# Fitting a nanobody to the helices and tail of uS15

A site made of helices and loops poses a mixed chemical problem. Its nonpolar side chains offer surface to bury, but the charges and backbone groups among them need new partners when water is displaced. The site considered here lay on small ribosomal subunit protein uS15 from Escherichia coli, and the binder was a nanobody. All structures and outcomes below were predicted by a structural model and, though plausible, were not verified by measurement.

Target sequence: MSLSTEATAKIVSEFGRDANDTGSTEVQVALLTAQINHLQGHFAEHKKDHHSRRGLLRMVSQRRKLLDYLKRKDVARYTQLIERLGLRR

Starting nanobody: EVQLVESGGGLVQPGRSLTLSCAASGFTSRFANDGWYRQAPGKQRELVAAIDFGGTDYADSVKGRFTISRDNAKNSIYLQMNSLRPEDTALYYCARVLVGLDGGRDSYWGQGTQVTVSS

Predicted complex (target, then binder):
């Protein structure tokens, strides 16, 4: 399920380098994290179907690739992003 | 380690209001999916309200009466309960769902706070 326009804009503003930075690694990871957590939320438990599961796994894989890339290129940015997203486990 | 501690329960008359609080400790994330559940004697635990980055959602039985909110700076989750009814009597728990790097879903629960609505 896609995030609302307002939620997307808030993520871009918060995680982007400026208000127009829609494509940075941080923004893409944040958008994926919001979508992943929403799909795994309290009210979503009863709607497990094959297509929803496949989409979730694709998003998790995409996020991991982006995070691995960021970690290789800029450890400080990676560390801050992981902390801000609550992924420090 | 994530720990959740509920407070604010008590005995109130029908039609009154209560605010429940849930203090979370451990790491903070605005992307966590937080919720309030309740369990009445002899019944199954049921989800009452949930909040995540994308918004809030409620069980039909409490829509318009209960409001979930959170303060990420204080790492706290709240449930404002208005127009309480005897059927709202239950042990109320907060819960936090975190999804890890591999997509694994971890749930953390509080011990609960009792709400009793009786005339």

Numbering ran sequentially along each chain, without an antibody scheme. Each mutant was made from, and compared with, the incumbent, meaning the best design so far.

## The flanks of the binding loops

The first mutation was Asp34 to Glu in the binder's CDR1, where the aspartate only grazed target His42. Honestly, the mutant looked like a wash in the predictions, and Asp34 stayed. Glutamate also just brushed His42, and although binder Asp52 gained packing against target His38, the extra methylene itself apparently found little to do.

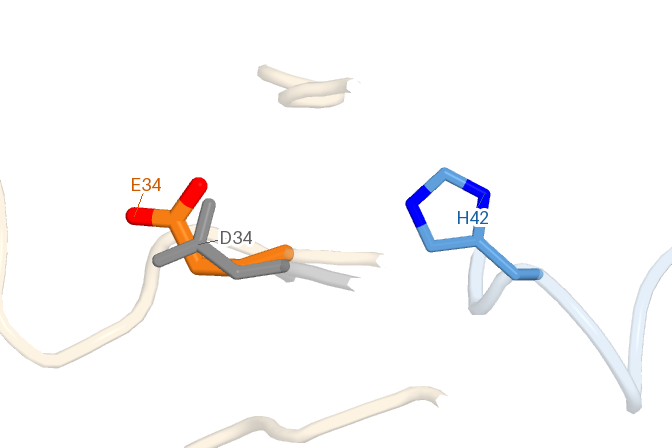
Binder Asp34 to Glu beside target His42, with the old side chain gray, the new one orange and the target blue. In every panel, a dashed line is a polar contact in that particular model; the text follows the consensus of the predictions, so the two can differ.

Tyr108 to Arg changed a CDR3 residue that had no lasting contact with the target. Edited this way, the binder was predicted to bind about as strongly, so the tyrosine was retained. Arginine found no steady partner either, and a new backbone hydrogen bond from binder Gly103 to target Gln40 brought no evident benefit.

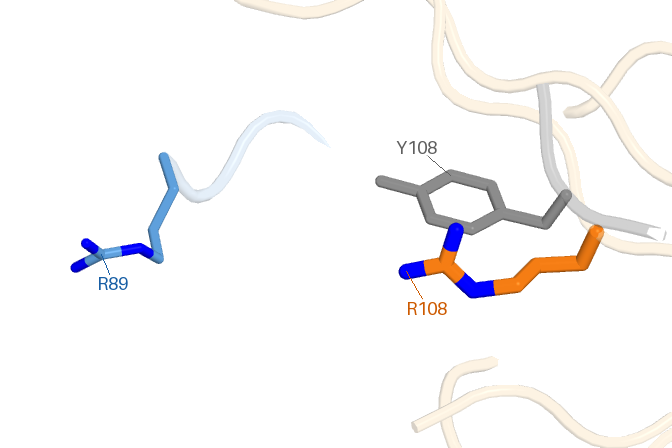
Binder Tyr108 to Arg, shown with target Arg89.

Leu98 to Phe altered another CDR3 residue without a steady partner. This pushed predicted binding sharply upward, and the mutant became the incumbent. The ring lay against target Asn37, Gly86 and Leu87, while the backbones of binder Ala95 and Val99 gained hydrogen bonds to target His42 and Asn37, respectively. The larger, flatter side chain probably filled space between helix and tail that leucine could not.

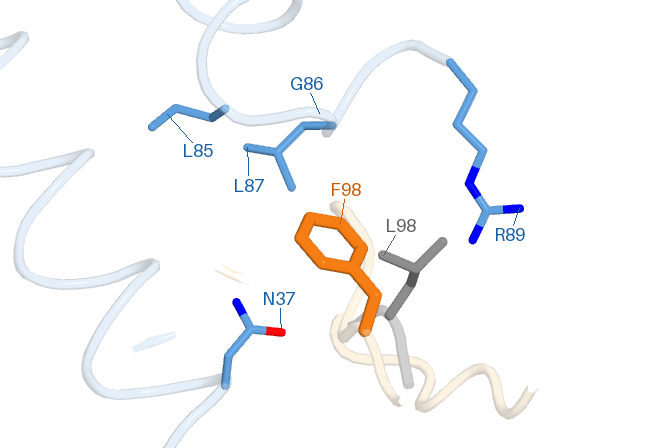
Binder Leu98 to Phe among target Asn37, Leu85, Gly86, Leu87 and Arg89.

## The helical face opposite CDR1 and CDR2

Asp52 to Lys reversed the charge of a CDR2 residue that rested against target His38 and hydrogen-bonded to it. The variant showed essentially no change in computed affinity and was set aside. Lysine formed a salt bridge with target Glu45, while binder Asn33 traded contacts at target Gly41 and His42 for a bond to the Asn37 backbone. Gains and losses plausibly cancelled.

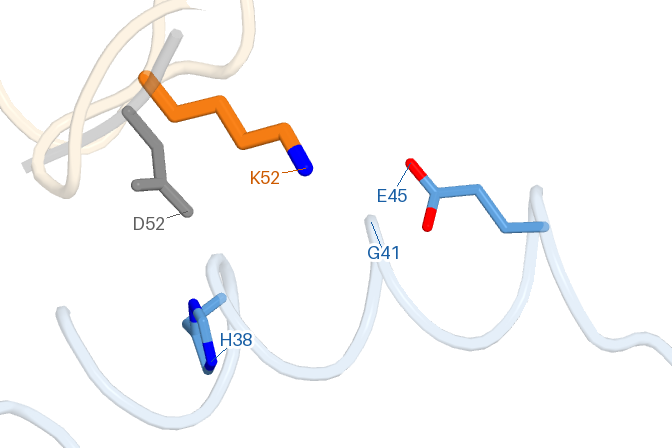
Binder Asp52 to Lys with target His38, Gly41 and Glu45.

Arg30 to Lys and Phe31 to Gly came together in CDR1. The arginine had paired with target Glu14, and the phenylalanine had nestled among target Phe15, Thr33, Ala34 and Leu85. The variant was predicted to perform far worse than the incumbent and was dropped. Lys30 merely skimmed target Gly86, as Gly31 did Leu85 and Gly86. Losing both a salt bridge and a packed ring probably explained the fall, though their shares could not be separated.

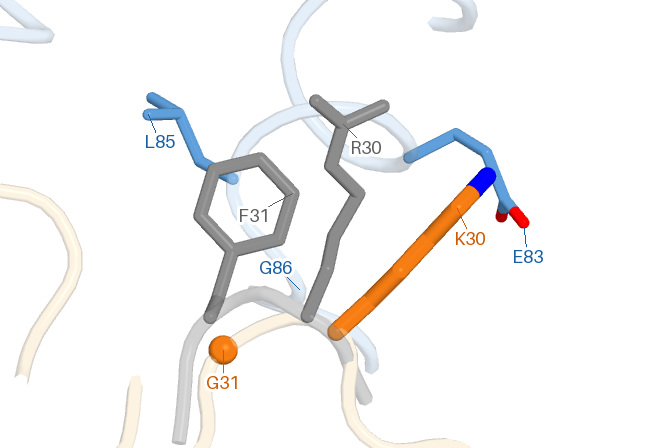
Binder Arg30 to Lys and Phe31 to Gly near target Glu83, Leu85 and Gly86, with the old binder laid onto the new pose.

## CDR3 between the central helix and the tail

Val97 to Ser was paired with Arg105 to Gln. The valine had leaned on target His42, while the arginine lay against target Gln40 and bonded to its backbone. In the model this mutant looked like a draw, and the incumbent stood. Ser97 made only glancing contacts, but Gln105 preserved the hydrogen bond, suggesting that a neutral donor could serve there.

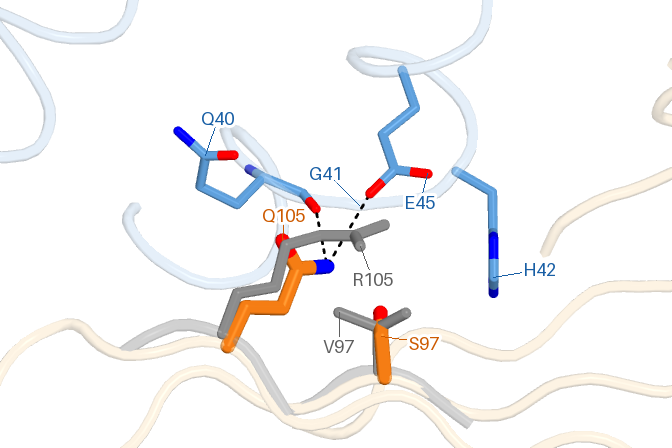
Binder Val97 to Ser and Arg105 to Gln with target Gln40, Gly41, His42 and Glu45.

Val97 to Thr and Phe98 to Arg replaced the binder's valine at target His42 and its ring at target Asn37, Gly86 and Leu87. With these mutations the binder was expected to bind less strongly, and neither was kept. Thr97 scarcely reached the target, and Arg98 offered a hydrogen bond to the Gly86 backbone in place of the ring's packing. That exchange was a likely cost, although threonine may have contributed.

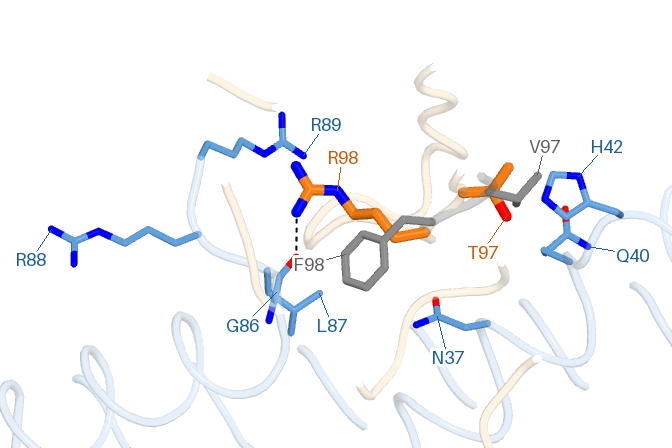
Binder Val97 to Thr and Phe98 to Arg with target Asn37, Gln40, His42 and Gly86 through Arg89.

Val97 to His came with Asp106 to Glu, changing the valine that touched target His42 and an aspartate that formed a salt bridge with target Arg89. Basically, the pair moved predicted binding upward, and both entered the incumbent. His97 settled against target Gln40 and Gly41, whereas Glu106 lost the bridge and only brushed Gln40. Binder Asn33 and Gly35 released target His42, the binder's Phe31 backbone bonded to target Asn37, and binder Tyr37 met target Ala44. The benefit may have come from this wider rearrangement, and neither mutation could claim it alone.

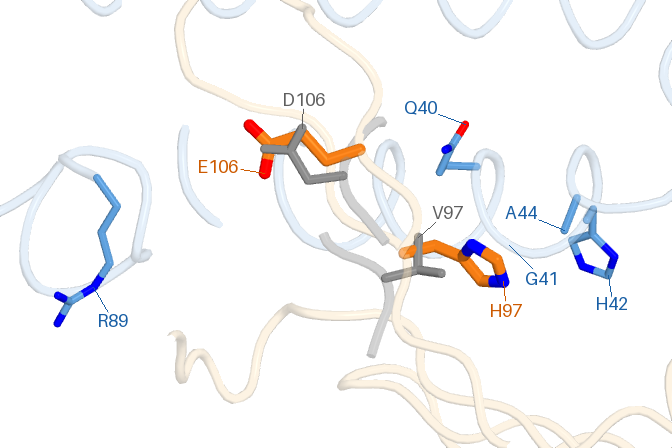
Binder Val97 to His and Asp106 to Glu with target Gln40, Gly41, His42, Ala44 and Arg89.

Phe98 to Tyr and Arg105 to Asn followed. The ring had covered target Asn37, Gly86 and Leu87, and the arginine had packed and bonded with target Gln40, near the like charge of target Arg53. The variant registered a loss in predicted affinity and was discarded. Tyr98 kept the ring's partners, reached target Thr33 and bonded to the Leu85 backbone; Asn105 kept a bond to Gln40 but lost the packing. Either the cost of burying a hydroxyl or the shorter reach at 105 could have outweighed the additions.

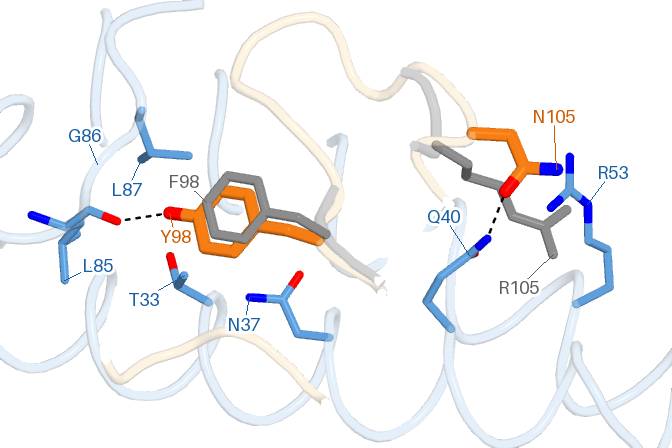
Binder Phe98 to Tyr and Arg105 to Asn with target Thr33, Asn37, Gln40, Arg53 and Leu85 through Leu87.

## Around target His42 and Glu14

Asp57 to Tyr enlarged a CDR2 residue in faint contact with target His42. The variant was predicted to perform on par with the incumbent, which was left unchanged. Tyrosine made no persistent contact, so its ring presumably had no useful surface within reach.

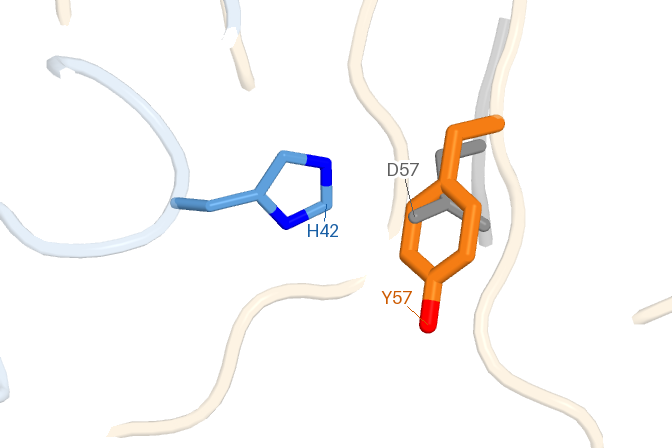
Binder Asp57 to Tyr, shown with target His42.

Phe31 to Arg put a charge where the binder's ring had met target Phe15, Thr33, Ala34 and Leu85, with its backbone bonded to target Asn37. Honestly, the modelled mutant looked like a large step backward, and Phe31 stayed. Arg31 paired with target Glu14, bonded to the Arg84 backbone and still touched Leu85. However, the pose shifted, and binder Ser29 and Arg30 lost their links to Leu85 and Glu14. The new polar contacts apparently could not repay the loss of nonpolar packing and the disturbance to the neighbours.

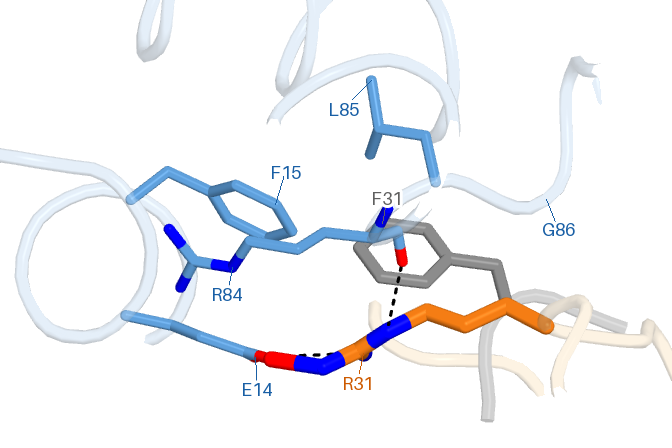
Binder Phe31 to Arg near target Glu14, Phe15, Arg84, Leu85 and Gly86, with the old binder laid onto the new pose.

His97 to Ile exchanged the binder's imidazole, lying against target Gln40 and Gly41, for a branched hydrocarbon. So edited, the binder was predicted to bind less strongly, and histidine was retained. Isoleucine sat against target Gly41 and His42. The earlier bonds to His42 returned, while the links from binder Phe31 to target Asn37 and binder Tyr37 to target Ala44 disappeared. This reversal suggested that histidine had supported the rearranged interface.

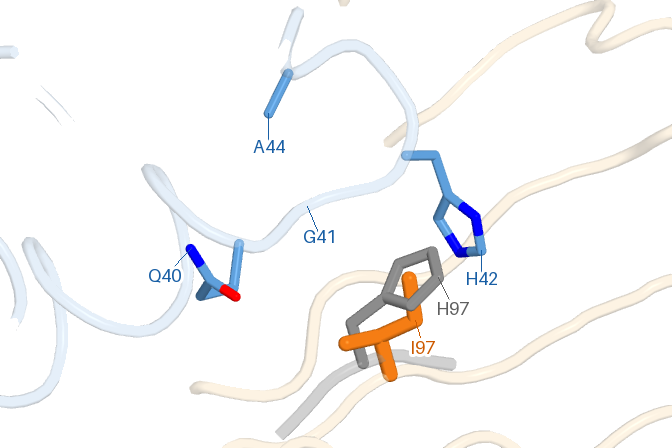
Binder His97 to Ile with target Gln40, Gly41, His42 and Ala44.

Arg30 to Ser shortened the binder residue that formed a salt bridge with target Glu14. The mutation pushed computed binding downward and was not adopted. Serine found no stable partner, the pose moved, and binder His97 and Arg105 lost their packing against target Gln40. The bridge therefore seemed to help orient the whole nanobody.

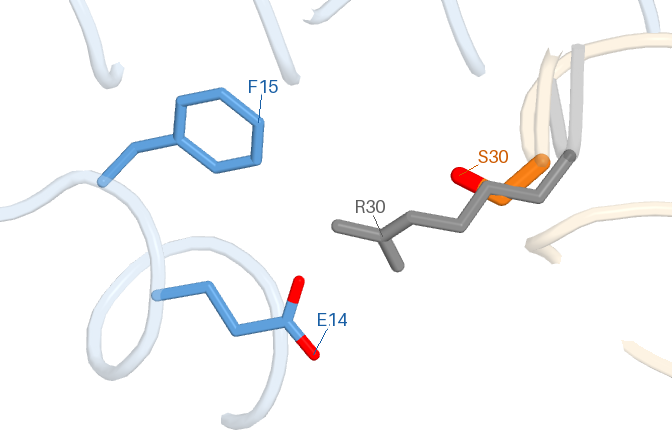
Binder Arg30 to Ser beside target Glu14 and Phe15.

## The tail and its neighbouring helices

Gly100 to Arg added a side chain to a CDR3 residue whose backbone bonded to target Arg63. The variant showed a gain in predicted affinity and became the incumbent. Arg100 kept that bond and lay along target Arg88 and Arg89, while binder Leu101 reached target Ile82 and the binder's Glu106 backbone bonded to target Gln40. Arginines can pack through their methylenes and flat guanidinium groups, and here the added contact probably outweighed charge repulsion.

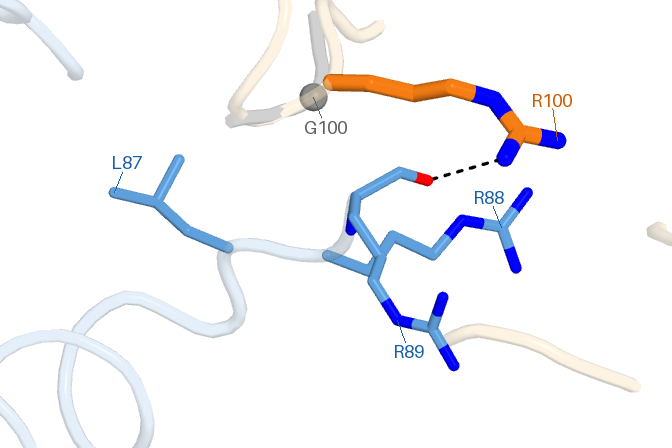
Binder Gly100 to Arg with target Leu87, Arg88 and Arg89.

Arg30 to Tyr and Asn33 to Tyr placed new rings in CDR1. The arginine had paired with target Glu14 near the positive Lys10, and the asparagine had rested on target His38. In the predictions this variant fared far worse than the incumbent and was rejected. Tyr30 met target Phe15 and Tyr33 met target Gly41, but the salt bridge vanished, along with contacts made by binder Phe27, Ser29 and the Phe31 backbone. The loop probably sat less well, though either tyrosine could have contributed.

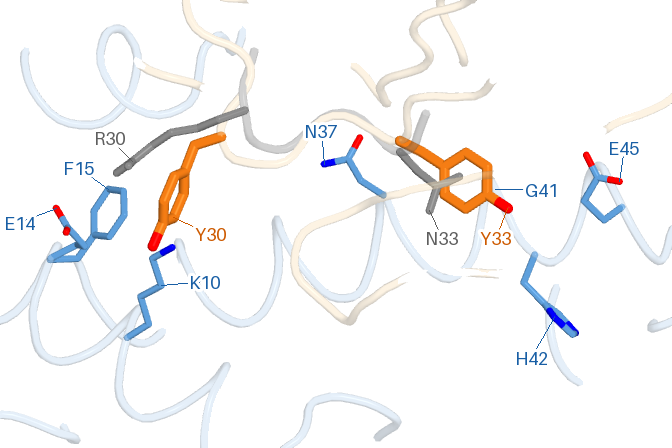
Binder Arg30 to Tyr and Asn33 to Tyr with target Lys10, Glu14, Phe15, Asn37, Gly41, His42 and Glu45.

Ser29 to Asp accompanied Phe31 to Tyr. The serine had bonded to the backbone of target Leu85, and the ring had contacted target Phe15, Ala30, Thr33, Ala34 and Leu85. As modelled, the mutant looked like a major setback and went no further. Asp29, unable to donate a side-chain hydrogen bond when charged, lost steady contact. Tyr31 bonded to target Glu14 and touched Ile11, keeping Phe15 and Leu85 but leaving Ala30, Thr33 and Ala34. The missing donor, the redirected ring or both may have been responsible.

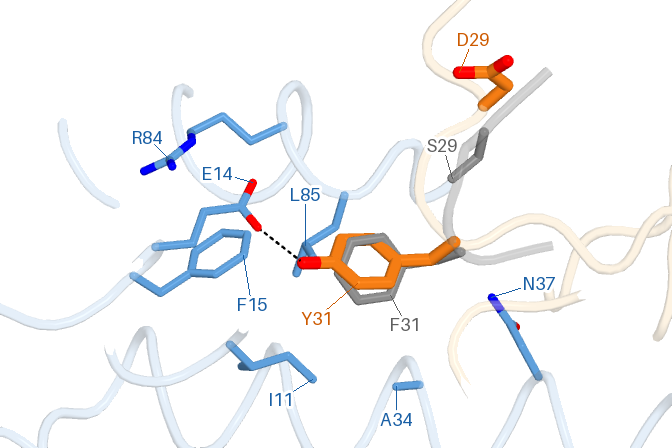
Binder Ser29 to Asp and Phe31 to Tyr with target Ile11, Glu14, Phe15, Ala34, Asn37, Arg84 and Leu85.

Asn33 to Tyr was combined with Arg105 to Asp. The asparagine had touched target His38; the arginine had bonded to target Gln40 and stretched across Gln40, Phe43 and Leu56, near Arg53. With these changes the binder was expected to bind less strongly, so the incumbent remained. Tyr33 contacted target His38 and Gly41, and Asp105 formed a salt bridge with Arg53 but retained packing only at Gln40. The bridge apparently did not offset the lost reach, a cost from the tyrosine, or both.

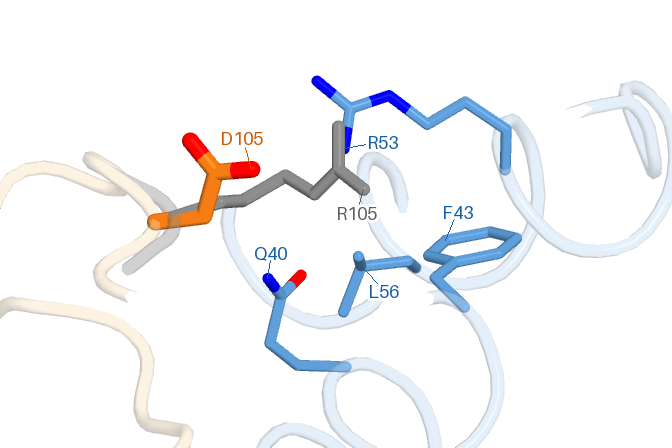
Binder Arg105 to Asp with target Gln40, Phe43, Arg53 and Leu56.

## The interface as a whole

The best design carried Val97 to His, Leu98 to Phe, Gly100 to Arg and Asp106 to Glu, all in CDR3, and was predicted to bind far better than the start.

Its sequence: EVQLVESGGGLVQPGRSLTLSCAASGFTSRFANDGWYRQAPGKQRELVAAIDFGGTDYADSVKGRFTISRDNAKNSIYLQMNSLRPEDTALYYCARHFVRLDGGRESYWGQGTQVTVSS

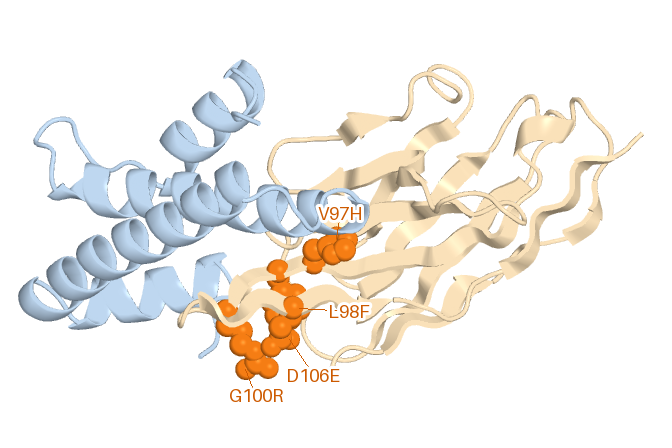
The final complex, with the target pale blue, the binder pale orange and side chains differing from the start as orange spheres.

In the binder's CDR1, the predictions favored phenylalanine at 31 for the largely nonpolar patch around target Phe15 and Leu85, and arginine at 30 for target Glu14. A small donor at 29 also appeared useful, though it was never tested alone. In CDR3 they favored histidine at 97 against target Gln40 and Gly41, with phenylalanine at 98 and a long arginine at 100 along the tail, both finally resting on target Arg88. Long polar side chains seemed to suit binder position 105, judging only from paired mutations, and the value of Glu106 remained unresolved.

The substitutions tried at binder positions 34, 52, 57 and 108 made little predicted difference. The changes to avoid were those that unseated CDR1 or gave up close packing for a new hydrogen bond or salt bridge.